Client: The target is a YCII-related domain-containing protein from Hyphomicrobiales, possibly just one domain of it, with this sequence: MAGNDGPRETTAPTIFHCRLIPPRPDFAFTLTEEERELMGRHADYLRGKLAEGTMILAGPVADPAGPWGLLILRVGSEAEARAVTDGDPVSNSGRGFRYEILPLISAIL

The binder is a nanobody of 112 residues, starting from: EVQLVESGGGLVQAGGSLRLSCVASGINLRNRRMAWYRQPPGNERDWVATIIFDMTKEADSVKGRFTVSRDNAKNTLYLQMNSLEPEDTATYYCWDNINTIWGQGTLVTVSS

This is the structural model for those sequences.
């Protein structure tokens, strides 16, 4: 990681795998109108993070046990990753979405 | 411009069958999450069926009677509706989640 004083000397992780777990396994298949609208706001939020360079990539994963959302974030700490996922409209919806956040040990980009 | 155009609706007797089509232009339907919804007269729009890749799921109210499928070569989404009942009367819409667009709808009327 790098800072204003030149190259960063820390080994703290800067890439985070974030798994967005929907409120039910069949969520992606069974969206209500309100859920469709919420997912639109979620997508707009993520497009903003992509444009900022905070997020490298996002997309729904076609898991046979139920699709879930993948986010790959480039931030300076787990606390920053948590701030990004907490800012997602789905996290503030009260509908039972959860994020699991794990650092990548290494990344090939 | 992205457009979805539904067709295949009409008047059908109870117990009959129809196949609805949704032709997409401006986007490629391959592997996309696509869905069918219906709006009965005077009611809200209800989910009917969804396809993601080759995985499909249909609403309980149409289980065993309706099947969603897609033909990638024709860039077309289908809804096969069998054993139609009067409560299936509705305007049917296809929907693309990524572009958040609906088709114009196609009316299905099931008479007893």
């Amino acid at each position: 990681m790098a800072g204003n004083d030149g190259p960063r000397e820390t080994t703290a992780p800067t890439i985070f795998h974030c798994r967005l777990i929907p409120p039910r396994p069949d969520f992606a298949f069974t969206l209500t109108e309100e859920e469709r609208e919420l997912m639109g706001r979620h997508a707009d939020y993520l497009r903003g993070k992509l444009a900022e360079g905070t997020m490298i990539l996002a997309g729904p994963v076609a898991d046979p046990a139920g699709p879930w959302g993948l986010l790959i974030l480039r931030v300076g700490s787990e606390a920053e990753a948590r701030a990004v996922t907490d800012g997602d409209p789905v996290s503030n919806s009260g509908r039972g979405f959860r994020y699991e956040i794990l650092p990548l040990i290494s990344a090939i980009l | 411009e992205v457009q979805l155009v539904e067709s295949g609706g009409g008047l059908v007797q109870a117990g009959g069958s129809l196949r609805l089509s949704c032709v997409a232009s401006g986007i490629n339907l391959r592997n996309r999450r696509m869905a069918w919804y219906r709006q009965p007269p005077g009611n809200e729009r209800d989910w009917v069926a969804t396809i993601i890749f080759d995985m499909t799921k249909e609403a309980d109210s149409v289980k065993g009677r309706f099947t969603v499928s897609r033909d990638n070569a024709k860039n077309t989404l289908y809804l096969q509706m069998n054993s139609l009942e009067p409560e299936d009367t509705a305007t049917y819409y296809c929907w693309d989640n990524i572009n958040t667009i609906w088709g114009q709808g196609t009316l299905v009327t099931v008479s007893s």

How does it sit on the target?

Consultant: The prediction finds no reliable placement for it. Every structure and every effect on binding I describe is computed rather than measured. Residues are numbered sequentially along each chain, not by an antibody scheme.

Client: Is complex formation favoured or disfavoured by M55F, in the binder's CDR2?

Consultant: Disfavoured, the prediction says. A flexible side chain becomes a rigid aromatic ring, but neither version settles on the target, so contacts cannot explain the drop. The starting design stays the running best.

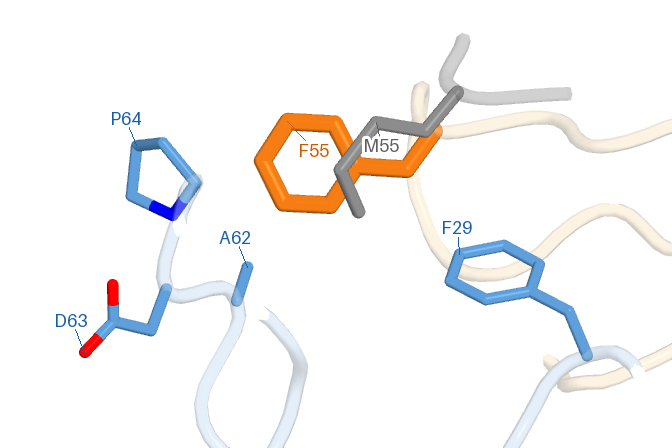
M55F near target F29, A62, D63 and P64, with the old side chain gray, the new one orange and target residues blue. In every panel, a dashed line is a polar contact in that particular model; only those that persist from model to model count as bonds in the text.

Client: True or false: T50I, also in CDR2, makes it a weaker binder.

Consultant: True, it is predicted to be weaker. Isoleucine keeps threonine's branched shape but lacks the hydroxyl, so it cannot make a side-chain hydrogen bond. With the placement still uncertain, that is only a possible reason. T50 stays.

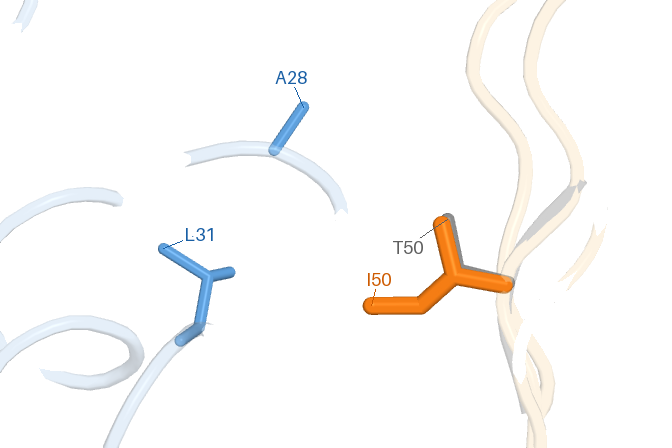
T50I with target A28 and L31, the old binder laid onto the new pose.

Client: Is T50F bad news for binding?

Consultant: Yes, bad news in the model, again without a dependable pose. Both replacements are larger and more hydrophobic than threonine, which hints that a small polar residue suits this position. The running best is unchanged.

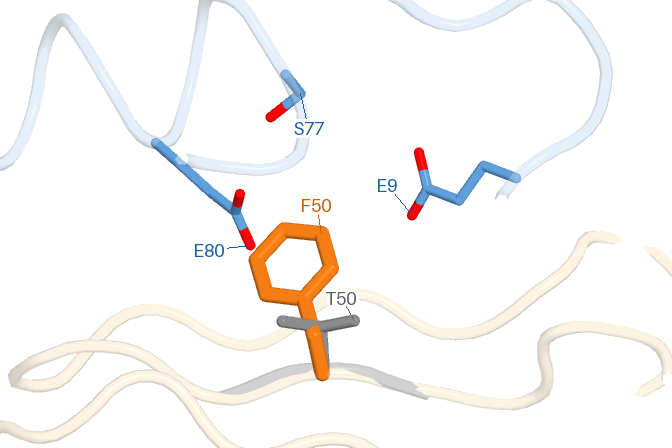
T50F with target E9, S77 and E80, the old binder laid onto the new pose.

Client: Is K57R, in CDR2, a gain or a loss?

Consultant: A predicted gain. The nanobody now takes a definite position, with R57 lying against F29 in a target loop. Arginine keeps lysine's positive charge but ends in a flat guanidinium group, which may suit an aromatic neighbour better. This becomes the running best.

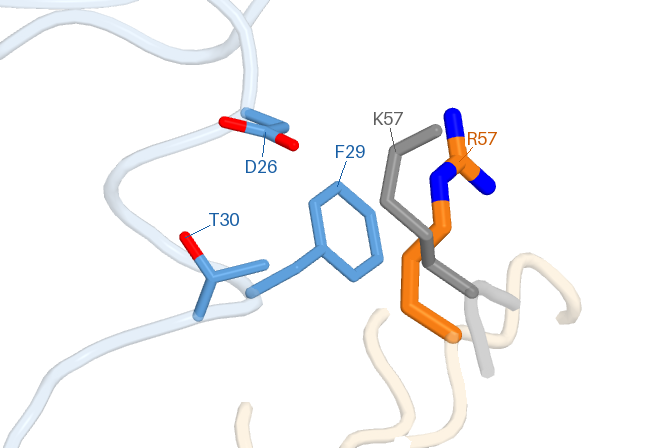
K57R with target D26, F29 and T30.

Client: Do R33G in CDR1 and R57G together favour or disfavour the complex?

Consultant: They strongly disfavour it in the prediction. Binder R33 hydrogen-bonds to the backbone of target A28, while R57 rests on F29. Glycines remove both side chains, and the pose becomes unreliable. This step cannot divide the blame between them, and neither is kept.

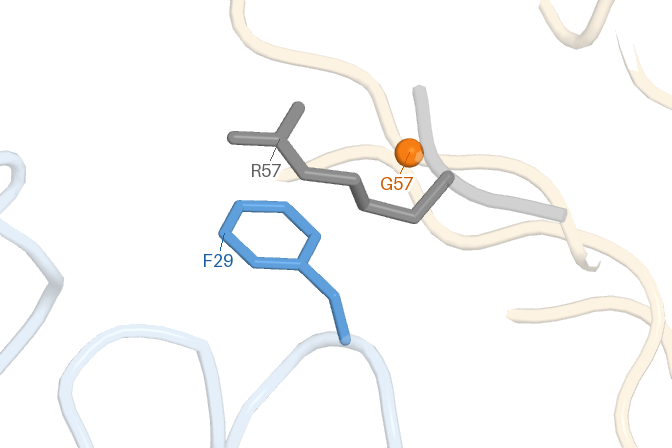
R57G with target F29.

Client: True or false: R33M with I52V, in CDR2, weakens binding.

Consultant: True, and the predicted loss is large. Methionine cannot donate arginine's hydrogen bond to target A28, and valine is a carbon shorter than binder I52, which nestles against A28 and F29. Either change could loosen the hold on that loop. The placement is no longer trustworthy, and both are dropped.

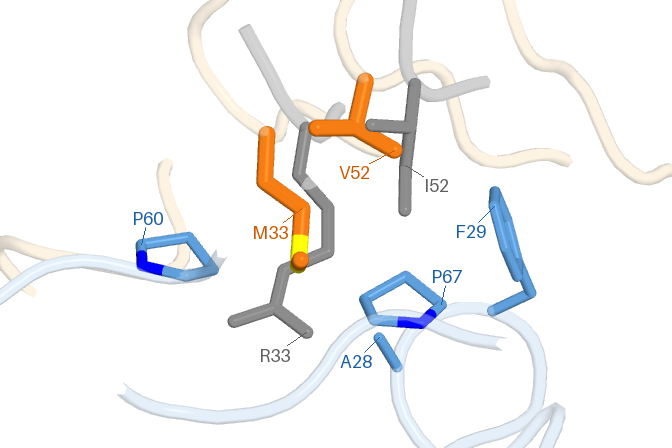
R33M and I52V with target A28, F29, P60 and P67.

Client: Is F53Y in CDR2, paired with N99Q in CDR3, bad news?

Consultant: Yes, binding is expected to suffer. Binder F53 leans on target A62, and N99 only grazes target R47. One mutation adds a hydroxyl beside a nonpolar contact, and the other lengthens an amide side chain. The pose turns uncertain, so I cannot say which matters. The running best still carries K57R alone.

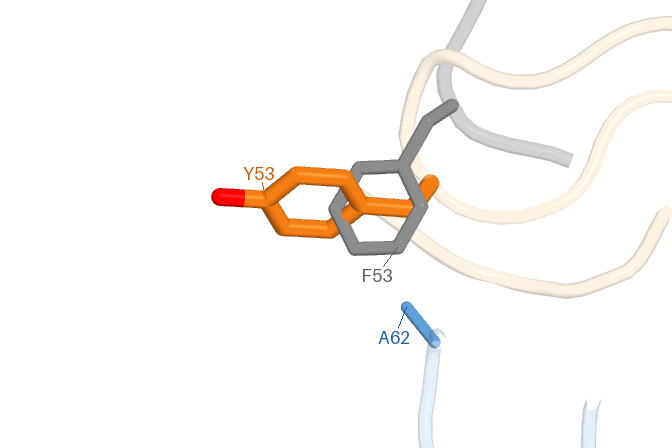
F53Y with target A62.

Client: Is W95Y, in CDR3, a gain or a loss?

Consultant: A large gain, as modelled. Tryptophan lies against R36, on a target helix. Tyrosine preserves that contact and adds a hydrogen bond to the same arginine. The likely advantage is that one side chain offers both a ring to pack against and a hydroxyl that can accept a hydrogen bond. W95Y joins K57R in the running best.

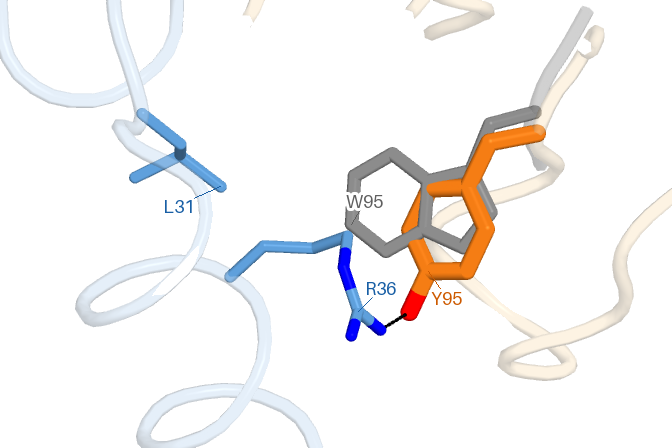
W95Y with target L31 and R36.

Client: Is the complex favoured or disfavoured by F53S with N99L?

Consultant: Heavily disfavoured, by the computation. Serine removes the ring that covers target A62, leucine puts a greasy side chain where asparagine brushes the charged R47, and the binder loses its defined position. Both are plausible causes, but they are not separated here. F53 and N99 stay.

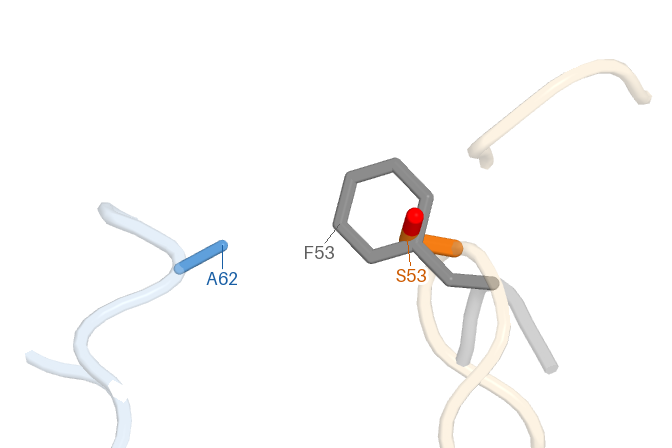
F53S with target A62.

Client: True or false: T100N, in CDR3, makes the binder weaker.

Consultant: True, according to the prediction. Threonine makes only glancing contact with G40, A43 and R47 on the target helix, whereas asparagine forms a hydrogen bond to R36. The contacts don't explain the loss, which shows that an added hydrogen bond need not improve a design. T100 is retained.

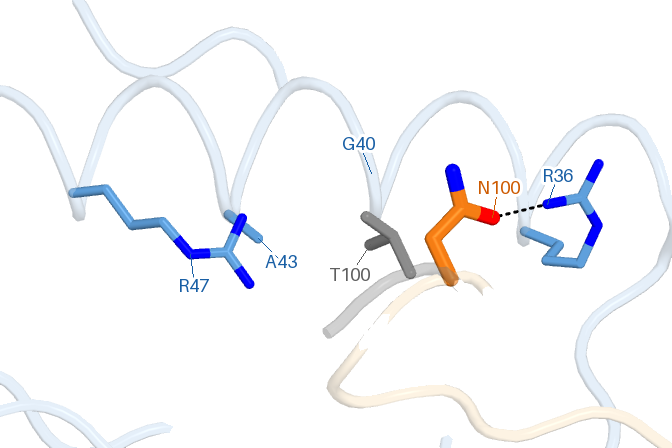
T100N with target R36, G40, A43 and R47.

Client: Is R33G by itself bad news?

Consultant: Yes, very bad news for predicted binding. Binder R33 both touches target A28 and hydrogen-bonds to its backbone. Glycine has no side chain for either job, and no reliable pose remains. With R57 intact this time, the loss can be assigned to position 33. The running best stands.

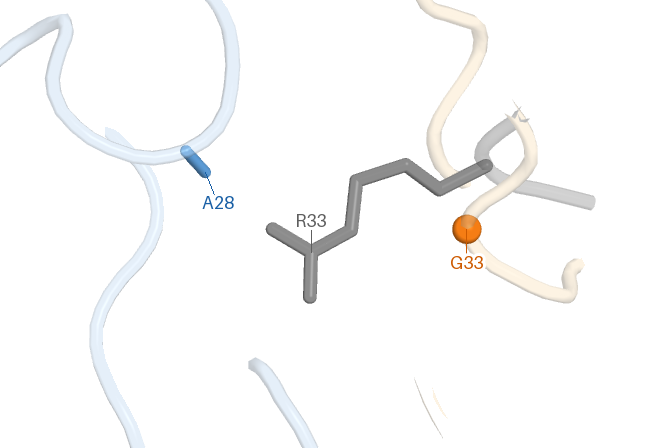
R33G with target A28.

Client: Is R33W with N97L, in CDR3, a gain or a loss?

Consultant: A gain, in the model. Tryptophan keeps both interactions with target A28, and its broad ring also reaches L31 and P60. Binder N97 skims L31, and leucine skims L31 and R36. Nearby, binder I98 gains contact with P60.

The indole NH can donate a hydrogen bond as arginine does, so position 33 seems to need a bulky donor more than a charge. That also fits the glycine and methionine variants, though neither new mutation is isolated here. Both enter the running best, alongside K57R and W95Y.

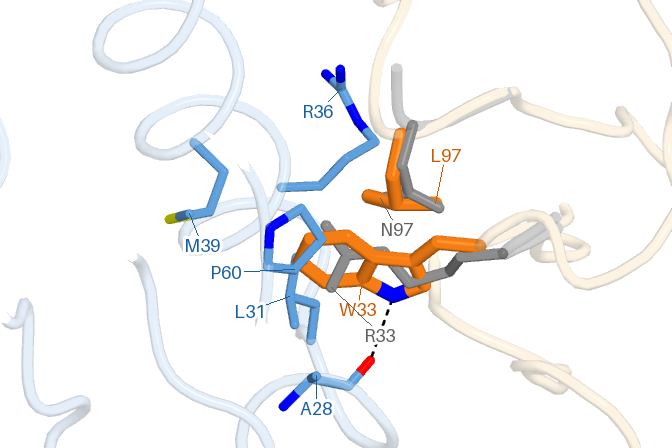
R33W and N97L with target A28, L31, R36, M39 and P60.

Client: Does T56Y, in CDR2, favour or disfavour complex formation?

Consultant: It is predicted to disfavour it. Tyrosine, like threonine, hardly reaches target F29. Meanwhile binder Y37 loses its hydrogen bond to the backbone of target L31, W47 comes off L31, and I52 comes off A28. The bulkier residue may shift the binder along this loop without adding anything useful. It is not kept.

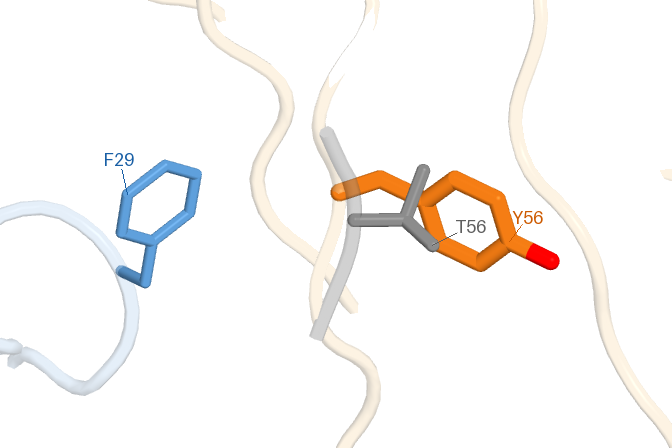
T56Y with target F29.

Client: True or false: T100N weakens the present running best, with W33 and L97 in place.

Consultant: True, and this time the computed loss is large. In this design T100 hydrogen-bonds to target R47. Asparagine instead touches G40 and bonds to D44, while the backbone of binder N99 picks up R47 and W33 meets M39. But W33 loses its bond to A28 and its contact with L31, and Y37 loses its bond to L31. New contacts on the helix apparently fail to repay those lost on the loop. T100 stays.

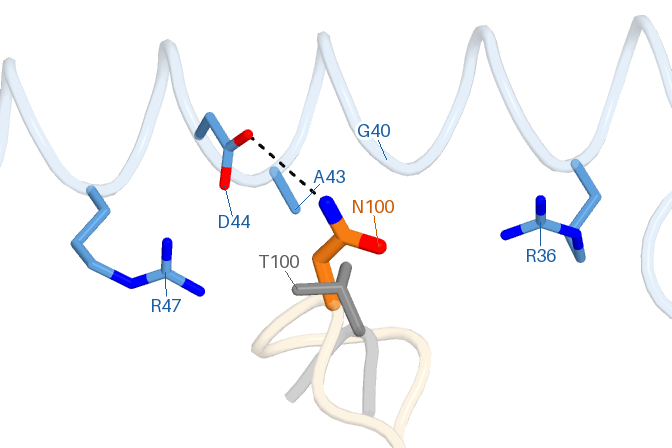
T100N with target R36, G40, A43, D44 and R47.

Client: Is Y95W together with N99G bad news?

Consultant: Yes, the model shows a steep drop. Tryptophan still lies against target R36 but lacks tyrosine's hydrogen bond, and glycine gives up the faint contact with R47. Binder W33 also loses its bond to A28 and its contact with L31, and the salt bridge from binder R45 to target E33 breaks. The pair is discarded.

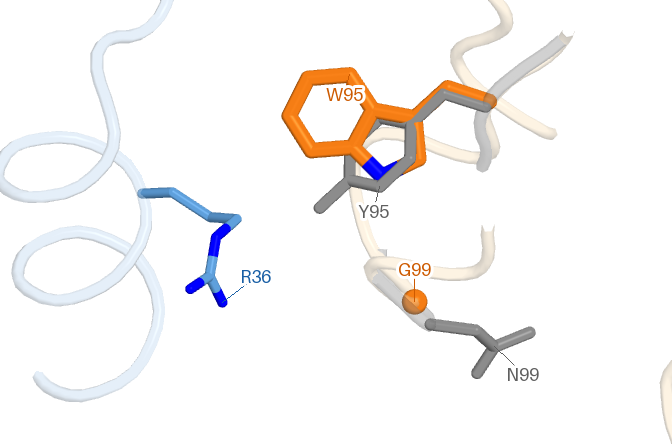
Y95W and N99G with target R36, the old binder laid onto the new pose.

Client: Is Y95W alone a gain or a loss?

Consultant: A large predicted loss, so this reversal is costly even without N99G. The ring still meets target R36, but the hydrogen bond goes, along with the salt bridge from binder R45 to E33 and the contact of binder W47 with L31. Tyrosine probably helps hold the neighbouring framework in position too. Y95 remains.

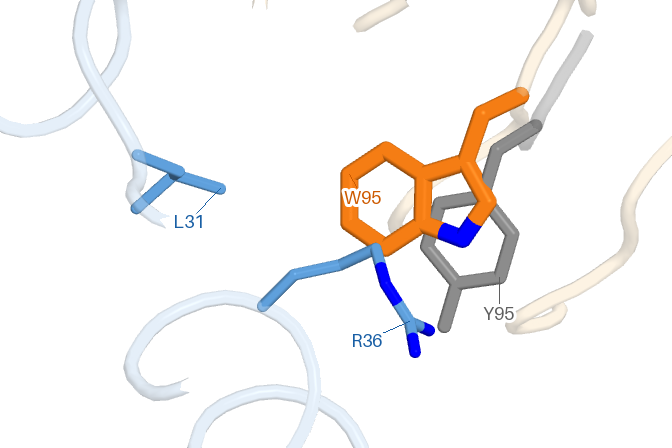
Y95W with target L31 and R36.

Client: Is complex formation favoured or disfavoured by I52L?

Consultant: Disfavoured, as computed. Isoleucine contacts target A28 and F29, while leucine keeps F29 but trades A28 for P67. Binder W33 also leaves P60, Y37 loses its bond to L31, and R45 loses its salt bridge to E33. The two side chains are the same size, so the position of the branch seems to matter. I52 is kept.

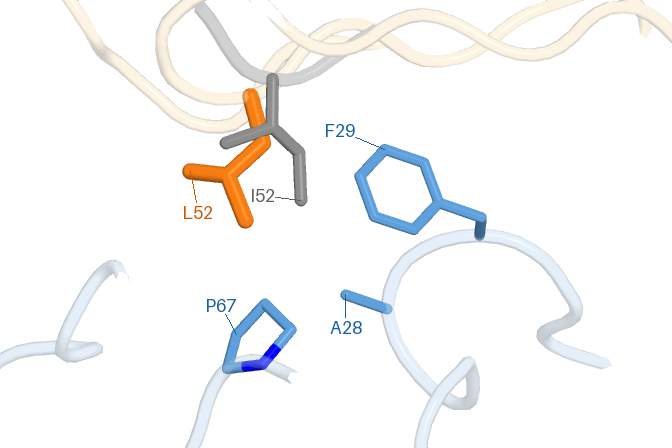
I52L with target A28, F29 and P67.

Client: Which design is best overall?

Consultant: The one carrying R33W, K57R, W95Y and N97L. It has a confidently modelled interface and is predicted to bind far better than the start. Its sequence is: EVQLVESGGGLVQAGGSLRLSCVASGINLRNRWMAWYRQPPGNERDWVATIIFDMTREADSVKGRFTVSRDNAKNTLYLQMNSLEPEDTATYYCYDLINTIWGQGTLVTVSS

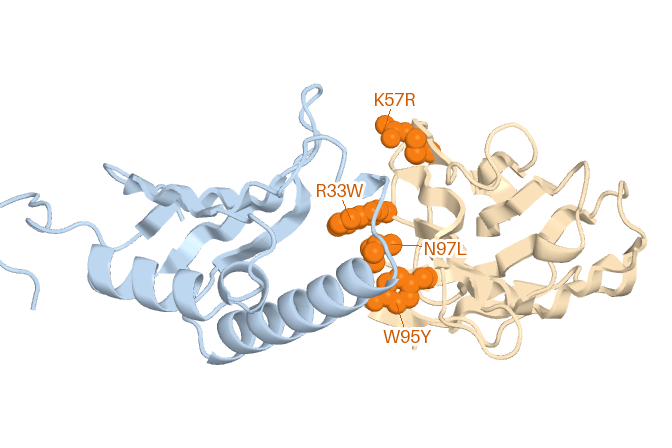
The whole final complex, with the target pale blue, the binder pale orange and side chains that differ from the start as orange spheres.

Client: What does this target want from a binder?

Consultant: The predictions favour holding a loop and the adjoining helix together. The target loop from D26 to L31 offers nonpolar surface and backbone groups for hydrogen bonding. Binder W33, T50 and Y37 bond to the backbones of A28, F29 and L31, respectively, while W47, I52, M55 and R57 surround F29. R57 also forms a salt bridge with D26. This side suits a bulky donor at 33, a small hydroxyl-bearing residue at 50, isoleucine at 52 and arginine at 57. At the edge, binder F53 covers target A62, and W33 and I98 meet P60.

On the helix, tyrosine at binder position 95 has the clearest support, both packing against target R36 and bonding to it. Binder Y37 and W102 flank that arginine, and R45 pairs with target E33, although it also sits near the like charge of R36. T100 and the backbone of I98 bond to target R47.

The predictions argue against glycine at 33, hydrophobic replacements at 50, leucine at 52, extra aromatic bulk at 55 or 56, tryptophan at 95 and asparagine at 100. Above all, they disfavour new contacts that come at the expense of the hold on the target loop.